Engineer: The target is ribonuclease P protein component 4 from a Candidatus Methanomethylophilaceae archaeon, and the starting binder is a nanobody.
Target sequence: MSRRLPNATIHEIGADLIDKLLTMSEEAVRNGREDRARRYVEIAMAISGKTRVKMPKERKFCKNCHLPLMPGVTCTVRLSSHKVCMRCNVCGEVRRLPYIREQRT
Starting nanobody sequence: QVQLQESGGGLVQPGGSLRLSCAASGSISDILSLGWYRQTPGNQRELVATIFSDGGTYYADSLKGRFTISRENAENTVYLQMNSLKPEDTAIYYCKYVEPRRGRGSPEYWGQGTQVTVSS

Predicted starting complex, target first:
């Protein structure tokens, strides 16, 4: 019997690990453990690359220092033109995300 | 390579003031942020204040109103003005310089630290 798992099972395992690591990362921030928080995001990114599971769009992190972006905690949020701008309070890197005035228009 | 040199630490009484300086030198090409951290024995470095390339600032909530970070225009010197000092502000203060991300991460540079002691 092969010891290789089916791709669908590997994808499921990868998604579960990524979700858990991102949750652990946010908890590490709240516990003052920035070093651990960065490490958990970095591990999640590595798993994403290895399993080809995409990082969840709604779980934002700093592309520069890899802290999870938590408004009012690790980042400052403002609107600028058609974008939501999230600035990491630690390193200053800005993520600019599309702000779509509700599509209902 | 960037070198950071802090100065201005020392012993001060509660309610007093100190101004820390951090001079950056070496091959300085681009700046994302400059900041101050502090550390007590047995604990991780904690963020005190950050000044960003566009002049914006961030302060840790516990320090709002007593500390001011500033930077000379076009100079590679950042300051931390510390007023109304309390014994709990006693720590080693570190300057940090961050370059914009290149590839997998961004270079971070740290000074050697300067001791601030607030004691009656």
């Amino acid at each position: 019997m092969s010891r290789r798992l089916p791709n669908a099972t590997i994808h499921e395992i990868g998604a579960d690990l990524i979700d858990k690591l991102l949750t652990m990362s946010e908890e590490a921030v709240r516990n003052g453990r920035e070093d651990r928080a960065r490490r958990y995001v970095e591990i999640a990114m590595a798993i994403s690359g290895k399993t080809r599971v995409k990082m969840p769009k709604e779980r934002k992190f700093c592309k520069n220092c890899h802290l999870p972006l938590m408004p009012g905690v690790t980042c400052t949020v403002r609107l600028s033109s058609h974008k939501v701008c999230m600035r990491c309070n630690v390193c200053g890197e800005v993520r600019r995300l599309p702000y779509i005035r509700e599509q209902r228009t | 390579q960037v070198q950071l040199q802090e100065s201005g630490g020392g012993l001060v009484q509660p309610g007093g003031s100190l101004r820390l300086s951090c001079a950056a030198s070496g091959s300085i090409s681009d700046i994302l942020s400059l900041g101050w951290y502090r550390q007590t024995p047995g604990n991780q470095r904690e963020l005190v204040a950050t000044i960003f390339s566009d002049g914006g600032t961030y302060y840790a909530d516990s320090l709002k109103g007593r500390f001011t970070i500033s930077r000379e225009n076009a100079e590679n010197t950042v300051y931390l003005q510390m007023n109304s000092l309390k014994p709990e502000d006693t720590a080693i203060y570190y300057c940090k310089y961050v370059e914009p991300r290149r590839g997998r991460g961004s270079p971070e540079y740290w000074g050697q630290g300067t001791q601030v002691t607030v004691s009656s």
How does this design sit on the target?

Analyst: First, a caution: the structures and the binding outcomes here are all estimated by computation, and none has been measured. Residues are numbered sequentially along each chain. In the model, the nanobody covers a target surface built from the helix around E34 and R38, the loop K63-H66, and the stretch R87-E93. From CDR1, binder L32 rests against target C91, G92 and E93, while S33 hydrogen-bonds to the backbone of C91. CDR2 supplies T50, bonded to the backbone of N89; F52, packed on R87, N89 and G92; D54, in a salt bridge with R87; and Y58, against N89. In CDR3, R101 and S106 hydrogen-bond around N64, and E108 pairs with R38, although K96 places a second positive charge near that same arginine.

Engineer: Take a variant with four mutations, L32->F + D54->S + P100->F + G105->T. How does it compare with the parent?

Analyst: It ranks worse, so the parent stays. The model can't place this variant reliably, which leaves no new contacts to read. In the parent, L32 packs on C91, G92 and E93, D54 pairs with R87, and P100 and G105 only graze N64. Serine has no charge to offer R87, which may contribute, but the four mutations can't be separated.

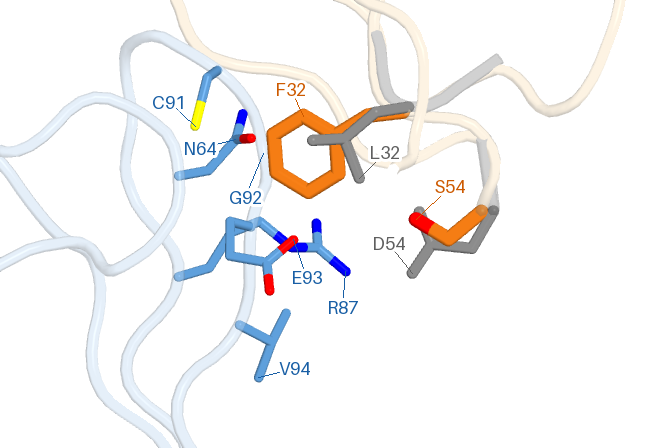
Close-up of L32->F and D54->S near target residues N64, R87, C91, G92, E93 and V94, with the old side chains gray, the new ones orange and the target's residues blue. In every panel, a dashed line is a polar contact in that particular model; the text follows the consensus of the predictions, so the two can differ.

Engineer: Next, three CDR2 mutations and one in CDR3: T50->H + F52->Y + Y58->K + S106->T.

Analyst: Predicted binding is weaker, and the parent is unchanged. Again the binding pose is uncertain. The mutations touch the T50 bond to the N89 backbone, the F52 packing on R87, N89 and G92, the Y58 packing on N89, and the S106 bond to N64. Lysine does lose the aromatic ring of Y58, a possible cost, yet nothing here isolates it from the other three.

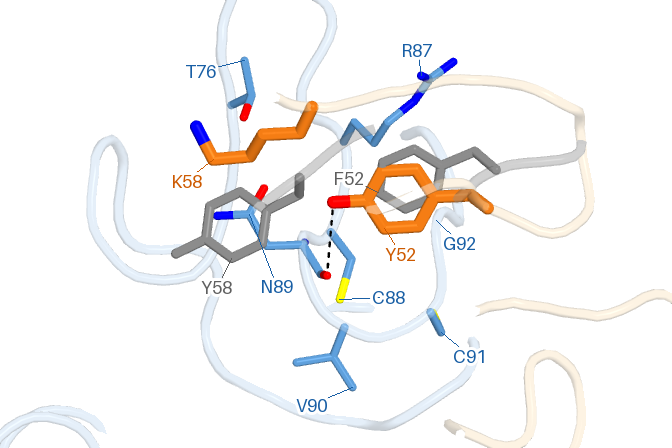
Close-up of F52->Y and Y58->K, with target residues T76, R87, C88, N89, V90, C91 and G92.

Engineer: Now a single mutation in CDR1, L32->K.

Analyst: This variant is predicted to bind much more tightly and becomes the new parent. L32 offered only packing, on C91, G92 and E93. K32 still packs on C91 and E93, reaches N64, and forms a salt bridge with E93. The likely reason is charge: a positive side chain suits an acidic neighbor better than a greasy one. Nearby, S33 now bonds to the backbone of V90 instead of C91 and packs on C91, and Y37 gains a hydrogen bond to E34, while L47 gives up its packing on V90.

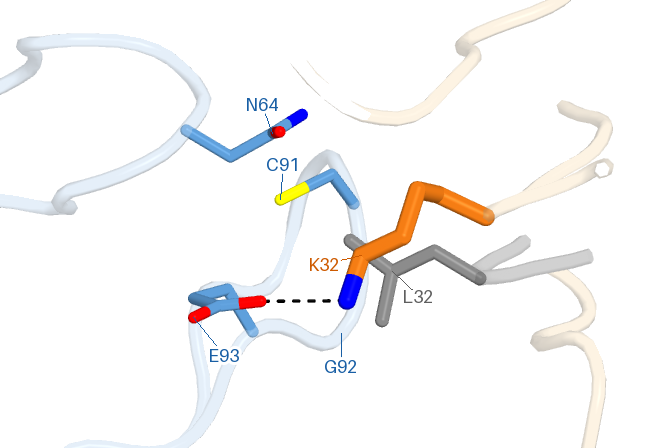
Close-up of L32->K, with target residues N64, C91, G92 and E93.

Engineer: With K32 in the parent, what about K32->R + T50->L + Y58->S + R101->A?

Analyst: It is strongly disfavored by the calculation, and the parent holds. No trustworthy pose emerges. At stake are the K32 salt bridge with E93, the T50 bond to the N89 backbone, the Y58 packing, and R101, which in this parent pairs with E42, bonds to N64 and H66, and packs on both, despite sitting near the like charge of R38. Alanine can't make the charged or hydrogen-bonding contacts of arginine's side chain, a plausible part of the loss, though the blame is shared among four mutations.

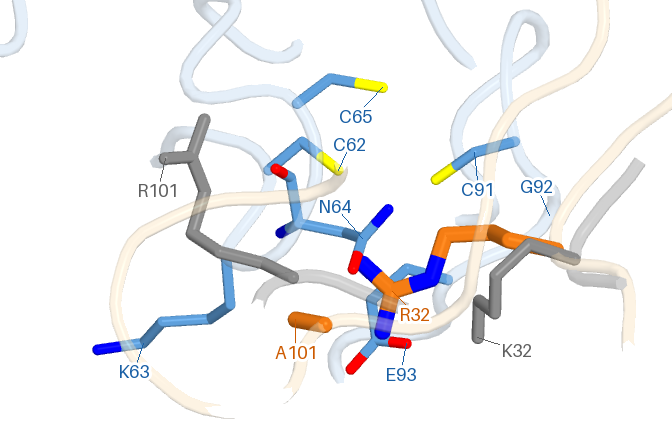
Close-up of K32->R and R101->A laid onto the earlier design's pose, with target residues C62, K63, N64, C65, C91, G92 and E93.

Engineer: The same K32->R appears in another set: K32->R + T50->S + P100->Y + P107->Y.

Analyst: The modelled interface deteriorates badly, so this one is not carried forward. Here the contacts can be read. R32 keeps the salt bridge with E93 but loses the packing on N64 and C91. S50 keeps the bond to the N89 backbone, Y100 gains packing on N64, and Y107 finds no lasting partner. Meanwhile R101 loses its salt bridge with E42 and its hydrogen bonds to N64. Those losses may outweigh what Y100 gains, but which mutation causes them is unclear.

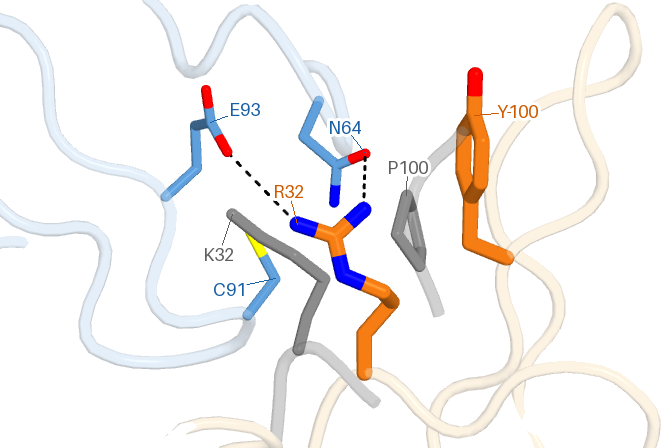
Close-up of K32->R and P100->Y, with target residues N64, C91 and E93.

Engineer: A lone CDR3 mutation, then: V98->T.

Analyst: It ranks worse than the parent, which stays. V98 packs on C91; T98 merely brushes N64 and C91. The two side chains are similar in size, so the likely difference is polarity: threonine is less suited to a greasy contact.

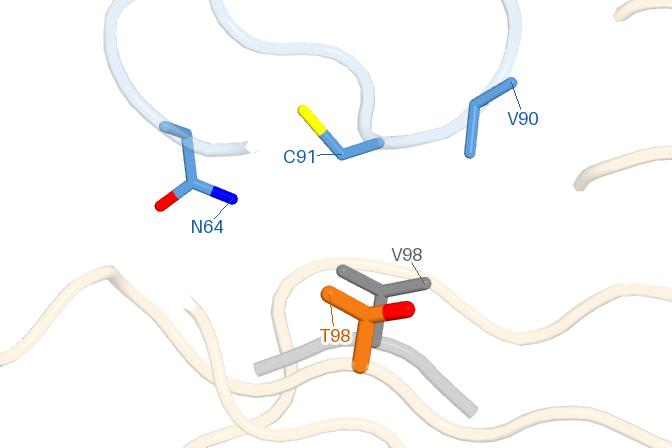
Close-up of V98->T, with target residues N64, V90 and C91.

Engineer: And Y58->N alone, in CDR2?

Analyst: This variant is predicted to bind much more weakly; the parent remains. Curiously, N58 still packs on N89, as Y58 did. The visible losses are elsewhere, where R101 drops its salt bridge with E42 and its hydrogen bonds to N64. Asparagine is smaller and has no aromatic ring, which may support the interface less well, but the contacts don't show how that would reach R101.

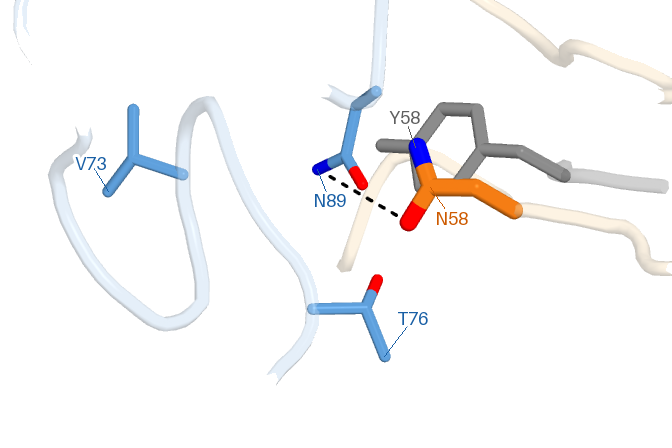
Close-up of Y58->N, with target residues V73, T76 and N89.

Engineer: Back to CDR1, with K32->A by itself.

Analyst: Predicted binding is far weaker, and K32 stays in the parent. A32 has no steady contact with the target, where K32 packed on N64, C91 and E93 and held the salt bridge with E93. The side chain of R101 also loses its bond to the N64 backbone. The inference is simple: alanine is short and uncharged, so it can't replace lysine's pairing with E93.

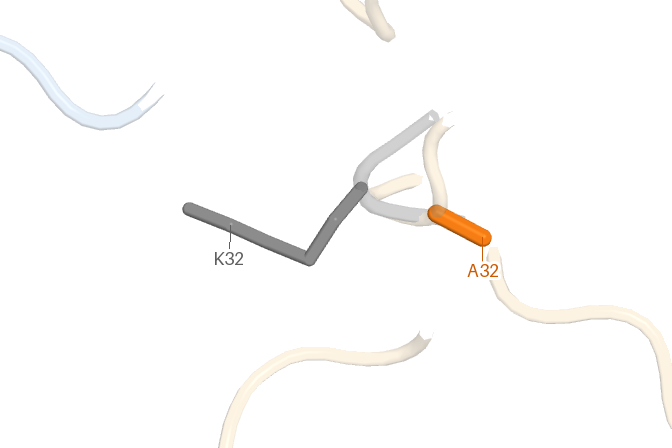
Close-up of K32->A with the old binder laid onto the new pose; no target residue is close enough to be drawn.

Engineer: Four at once across all three loops: K32->L + F52->V + V98->Y + R101->S.

Analyst: The calculation ranks it far worse, and the parent is kept. The whole pose shifts. L32 touches only E93, without a salt bridge, and V52 packs on G92 alone, where F52 also covered R87, N89 and C91. Y98 packs on C65 and C91. S101 packs on N64 and makes a backbone hydrogen bond to E93, but the links to E42 and H66 are gone. Y58 takes over from Y37 at E34. Losing two positive side chains at an interface with acidic partners is a reasonable suspect, though the set can't be untangled.

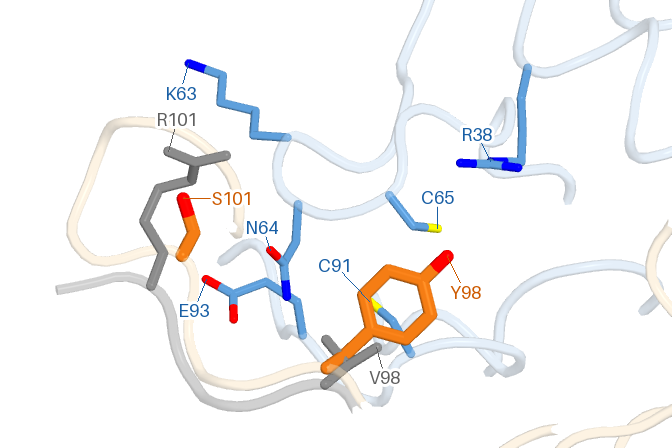
Close-up of R101->S and V98->Y with the old binder laid onto the new pose, with target residues R38, K63, N64, C65, C91 and E93.

Engineer: What does G56->K do, at the CDR2 glycine?

Analyst: It is heavily disfavored by the calculation, so G56 remains. In the parent this glycine just skims R87. With lysine there, the prediction gives no dependable pose. A plausible reason is that lysine brings bulk and a positive charge toward an arginine that is already positive.

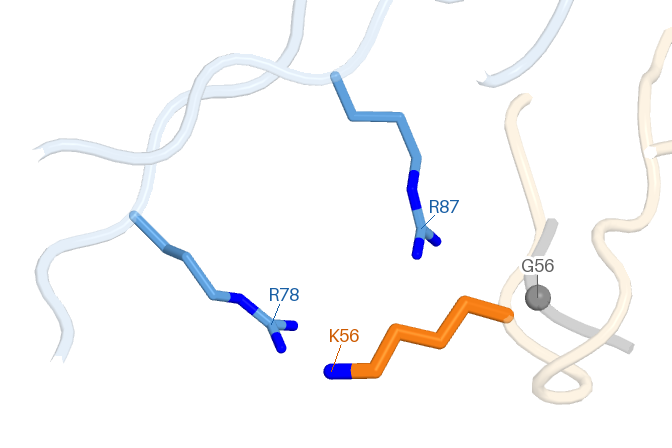
Close-up of G56->K, with target residues R78 and R87.

Engineer: T50->I, also alone and in CDR2?

Analyst: This one ranks far worse, leaving the parent in place. The side chain of T50 hydrogen-bonds to the backbone of N89. Isoleucine is nonpolar and can't make that bond, the likeliest reason for the drop, although the uncertain pose prevents a direct comparison.

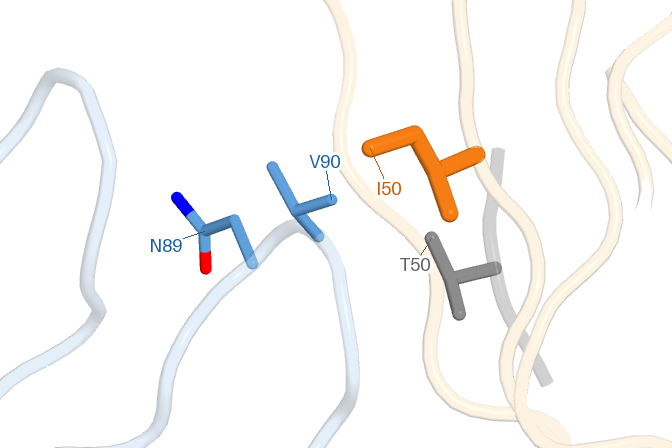
Close-up of T50->I, with target residues N89 and V90.

Engineer: Then T50->S + F52->I + Y58->S + E99->Y.

Analyst: The modelled interface suffers a large loss, and the parent goes on unchanged. The new contacts can't be trusted. Two aromatic side chains vanish from CDR2: F52, which packs on R87, N89, C91 and G92, and Y58, which packs on N89. That may well matter. E99 bonds to N64 through its backbone, so its side chain's role is harder to judge, and no single mutation can be blamed.

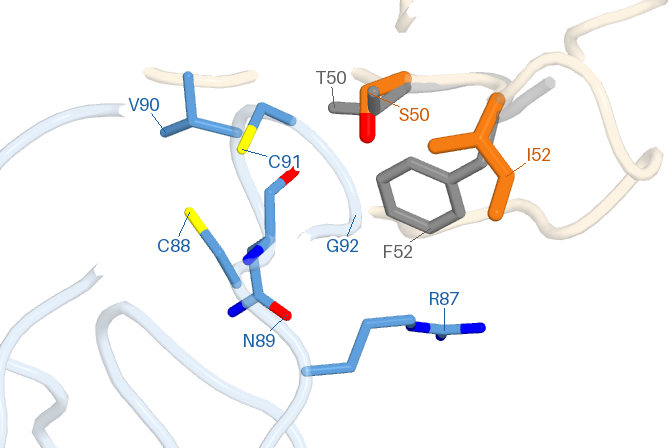
Close-up of F52->I and T50->S laid onto the earlier design's pose, with target residues R87, C88, N89, V90, C91 and G92.

Engineer: How about T57->L, again in CDR2?

Analyst: It is predicted to bind more weakly, and the parent keeps T57. The one listed contact, a backbone hydrogen bond to R87, survives the mutation. The contacts therefore don't explain the result.

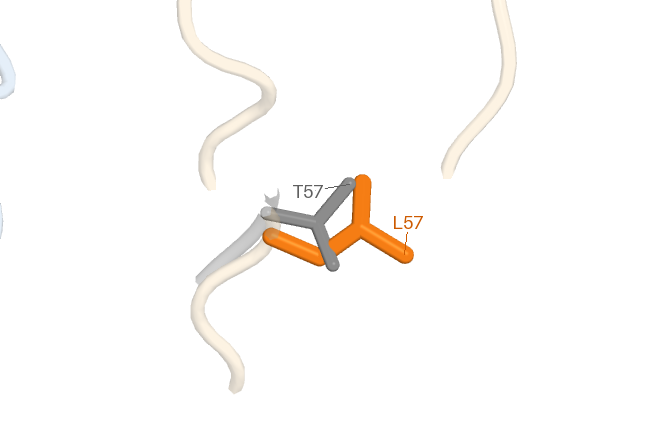
Close-up of T57->L; no target residue is close enough to be drawn.

Engineer: Another set on familiar positions: T50->N + F52->Y + Y58->Q + E99->Y.

Analyst: Predicted binding is much weaker, so nothing is carried forward. The variant has no well-defined pose. F52->Y is a mild change that keeps the ring and adds a polar group, whereas Y58->Q removes a ring beside N89. The second looks the more costly on size and aromaticity, but that is a guess within a group of four.

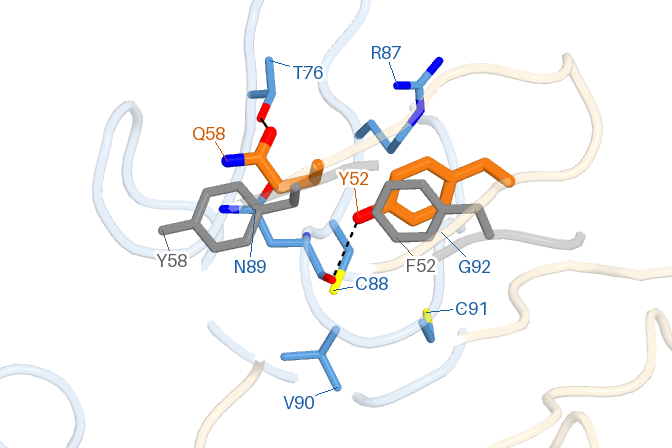
Close-up of F52->Y and Y58->Q, with target residues T76, R87, C88, N89, V90, C91 and G92.

Engineer: F52->R separates that position from the rest. What happens?

Analyst: The variant ranks far worse, and F52 stays. In the parent, F52 packs on R87, N89, C91 and G92. Arginine swaps an aromatic ring for a positive charge close to R87, so repulsion and lost packing are both plausible causes. The model offers no firm pose to confirm either.

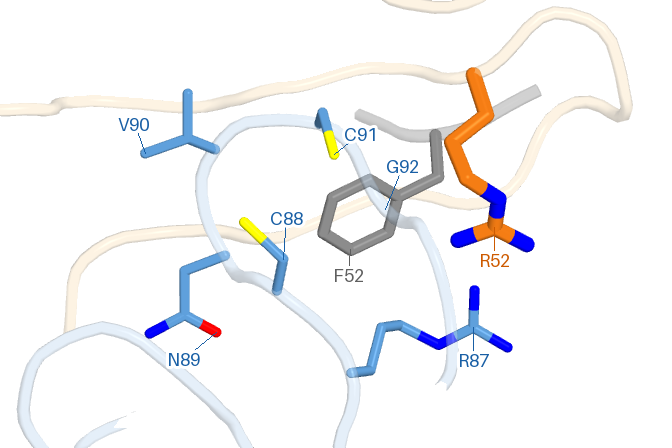
Close-up of F52->R, with target residues R87, C88, N89, V90, C91 and G92.

Engineer: Now a mutation in CDR2 with three in CDR3: G56->A + K96->L + S106->I + E108->R.

Analyst: This variant ranks better and becomes the new parent. The contacts don't readily explain why. A56 still just grazes R87, and I106, like S106 before it, has no steady partner. K96 gives up a salt bridge with E34, leaving L96 lightly touching V90. E108 had a salt bridge with R38 but lay near the like charge of E34; R108 packs on R38 despite their matching charges. Relief of the clash with E34 may help, but the credit belongs to the set.

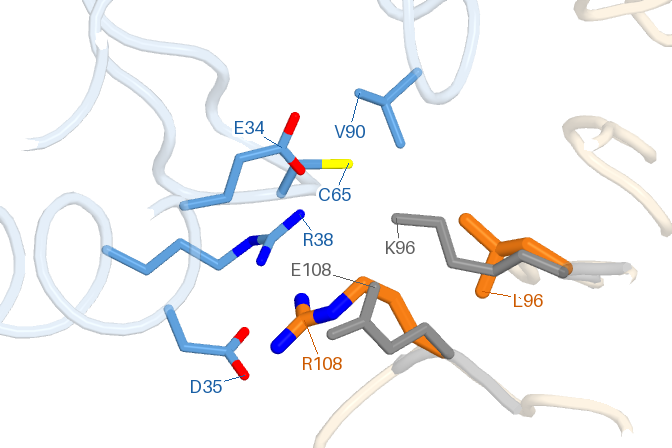
Close-up of E108->R and K96->L, with target residues E34, D35, R38, C65 and V90.

Engineer: From that parent, P100->L + R101->N + P107->I + R108->K.

Analyst: The calculation disfavors it by a wide margin, and the parent stands. P100 and P107 barely meet N64, so the larger stakes are R101, which bonds to N64 and H66, and R108, which packs on R38. Asparagine is shorter and uncharged, a possible reason for the loss, but the pose is unclear and the mutations are combined.

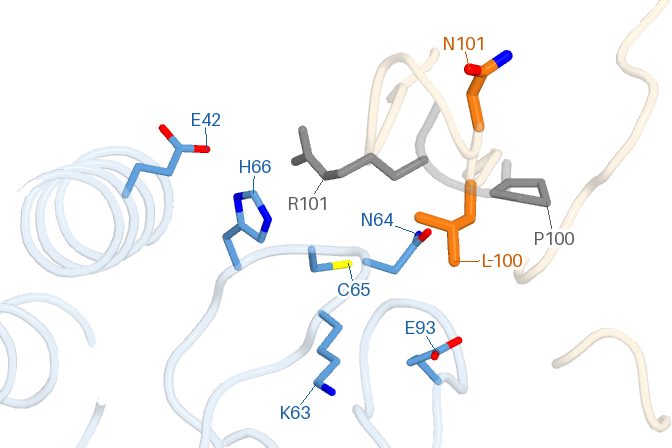
Close-up of R101->N and P100->L laid onto the earlier design's pose, with target residues E42, K63, N64, C65, H66 and E93.

Engineer: And S33->G + F52->W + D54->Y + R101->K?

Analyst: It is predicted to bind far more weakly, so the parent is retained. Glycine has no side chain to bond with the V90 backbone, and tyrosine can't match D54's salt bridge with R87. Either could hurt. Tryptophan and lysine are closer substitutes for F52 and R101, but without a reliable pose the shares can't be divided.

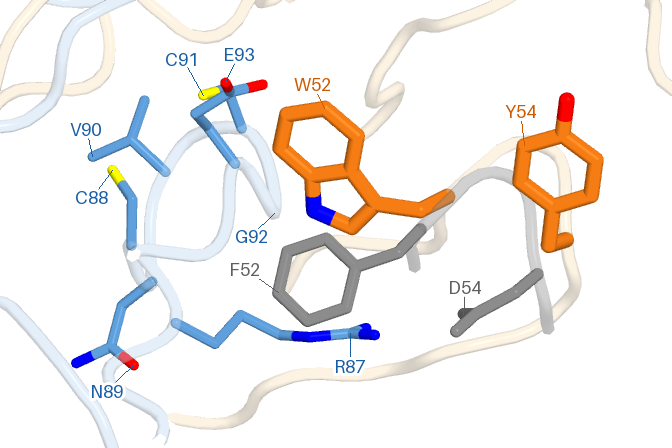
Close-up of F52->W and D54->Y laid onto the earlier design's pose, with target residues R87, C88, N89, V90, C91, G92 and E93.

Engineer: Which design is the overall best, then?

Analyst: The one carrying L32->K together with G56->A + K96->L + S106->I + E108->R. It ranks far better than the starting design, and its modelled pose is confident.
Final nanobody sequence: QVQLQESGGGLVQPGGSLRLSCAASGSISDIKSLGWYRQTPGNQRELVATIFSDGATYYADSLKGRFTISRENAENTVYLQMNSLKPEDTAIYYCLYVEPRRGRGIPRYWGQGTQVTVSS

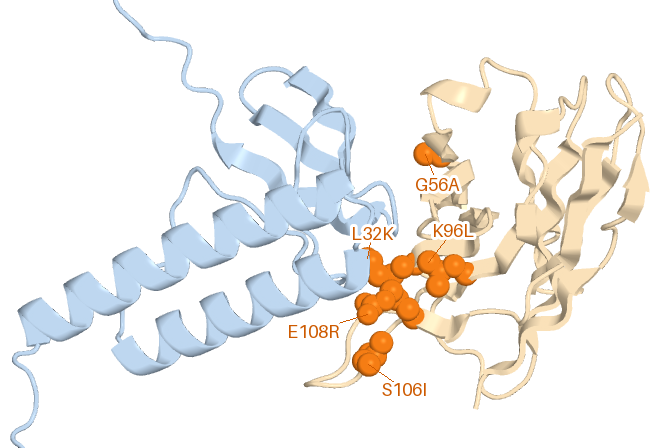
The whole final complex, with the target pale blue, the binder pale orange, and the side chains that differ from the start shown as orange spheres.

Engineer: What does this target want from a binder?

Analyst: The predictions favor a positive side chain at binder position 32, facing target E93. Lysine is the clearest lesson, since it gains over leucine and loses heavily when cut to alanine. Arginine keeps the salt bridge but has been tried only within losing sets.

In CDR2, position 50 favors a small side chain that can hydrogen-bond to the N89 backbone. Isoleucine fails alone; serine keeps the bond, but only in a set that loses. Position 52 favors an aromatic ring over R87-G92 and disfavors arginine; tyrosine and tryptophan remain unresolved because they were never tested alone. Y58 is worth keeping, as asparagine alone costs a lot. D54 suits R87 by charge, though its replacements appear only in combinations. Position 56 should stay small and uncharged: lysine fails, while alanine sits in a winning set. T57 also looks better left alone, for reasons the contacts don't reveal.

In CDR3, V98 favors a greasy contact with C91 over threonine's polarity. R101 reaches N64 and H66, and every set that replaces it loses, which is suggestive but not proof. S33 likewise has a useful bond to the V90 backbone, with only combined evidence behind it. The changes at 96, 106 and 108 are favored together with G56->A, and their separate value is unknown.

What to avoid, then, is added positive charge beside R87, loss of the positive charge facing E93, and greasy replacements where T50 makes its hydrogen bond.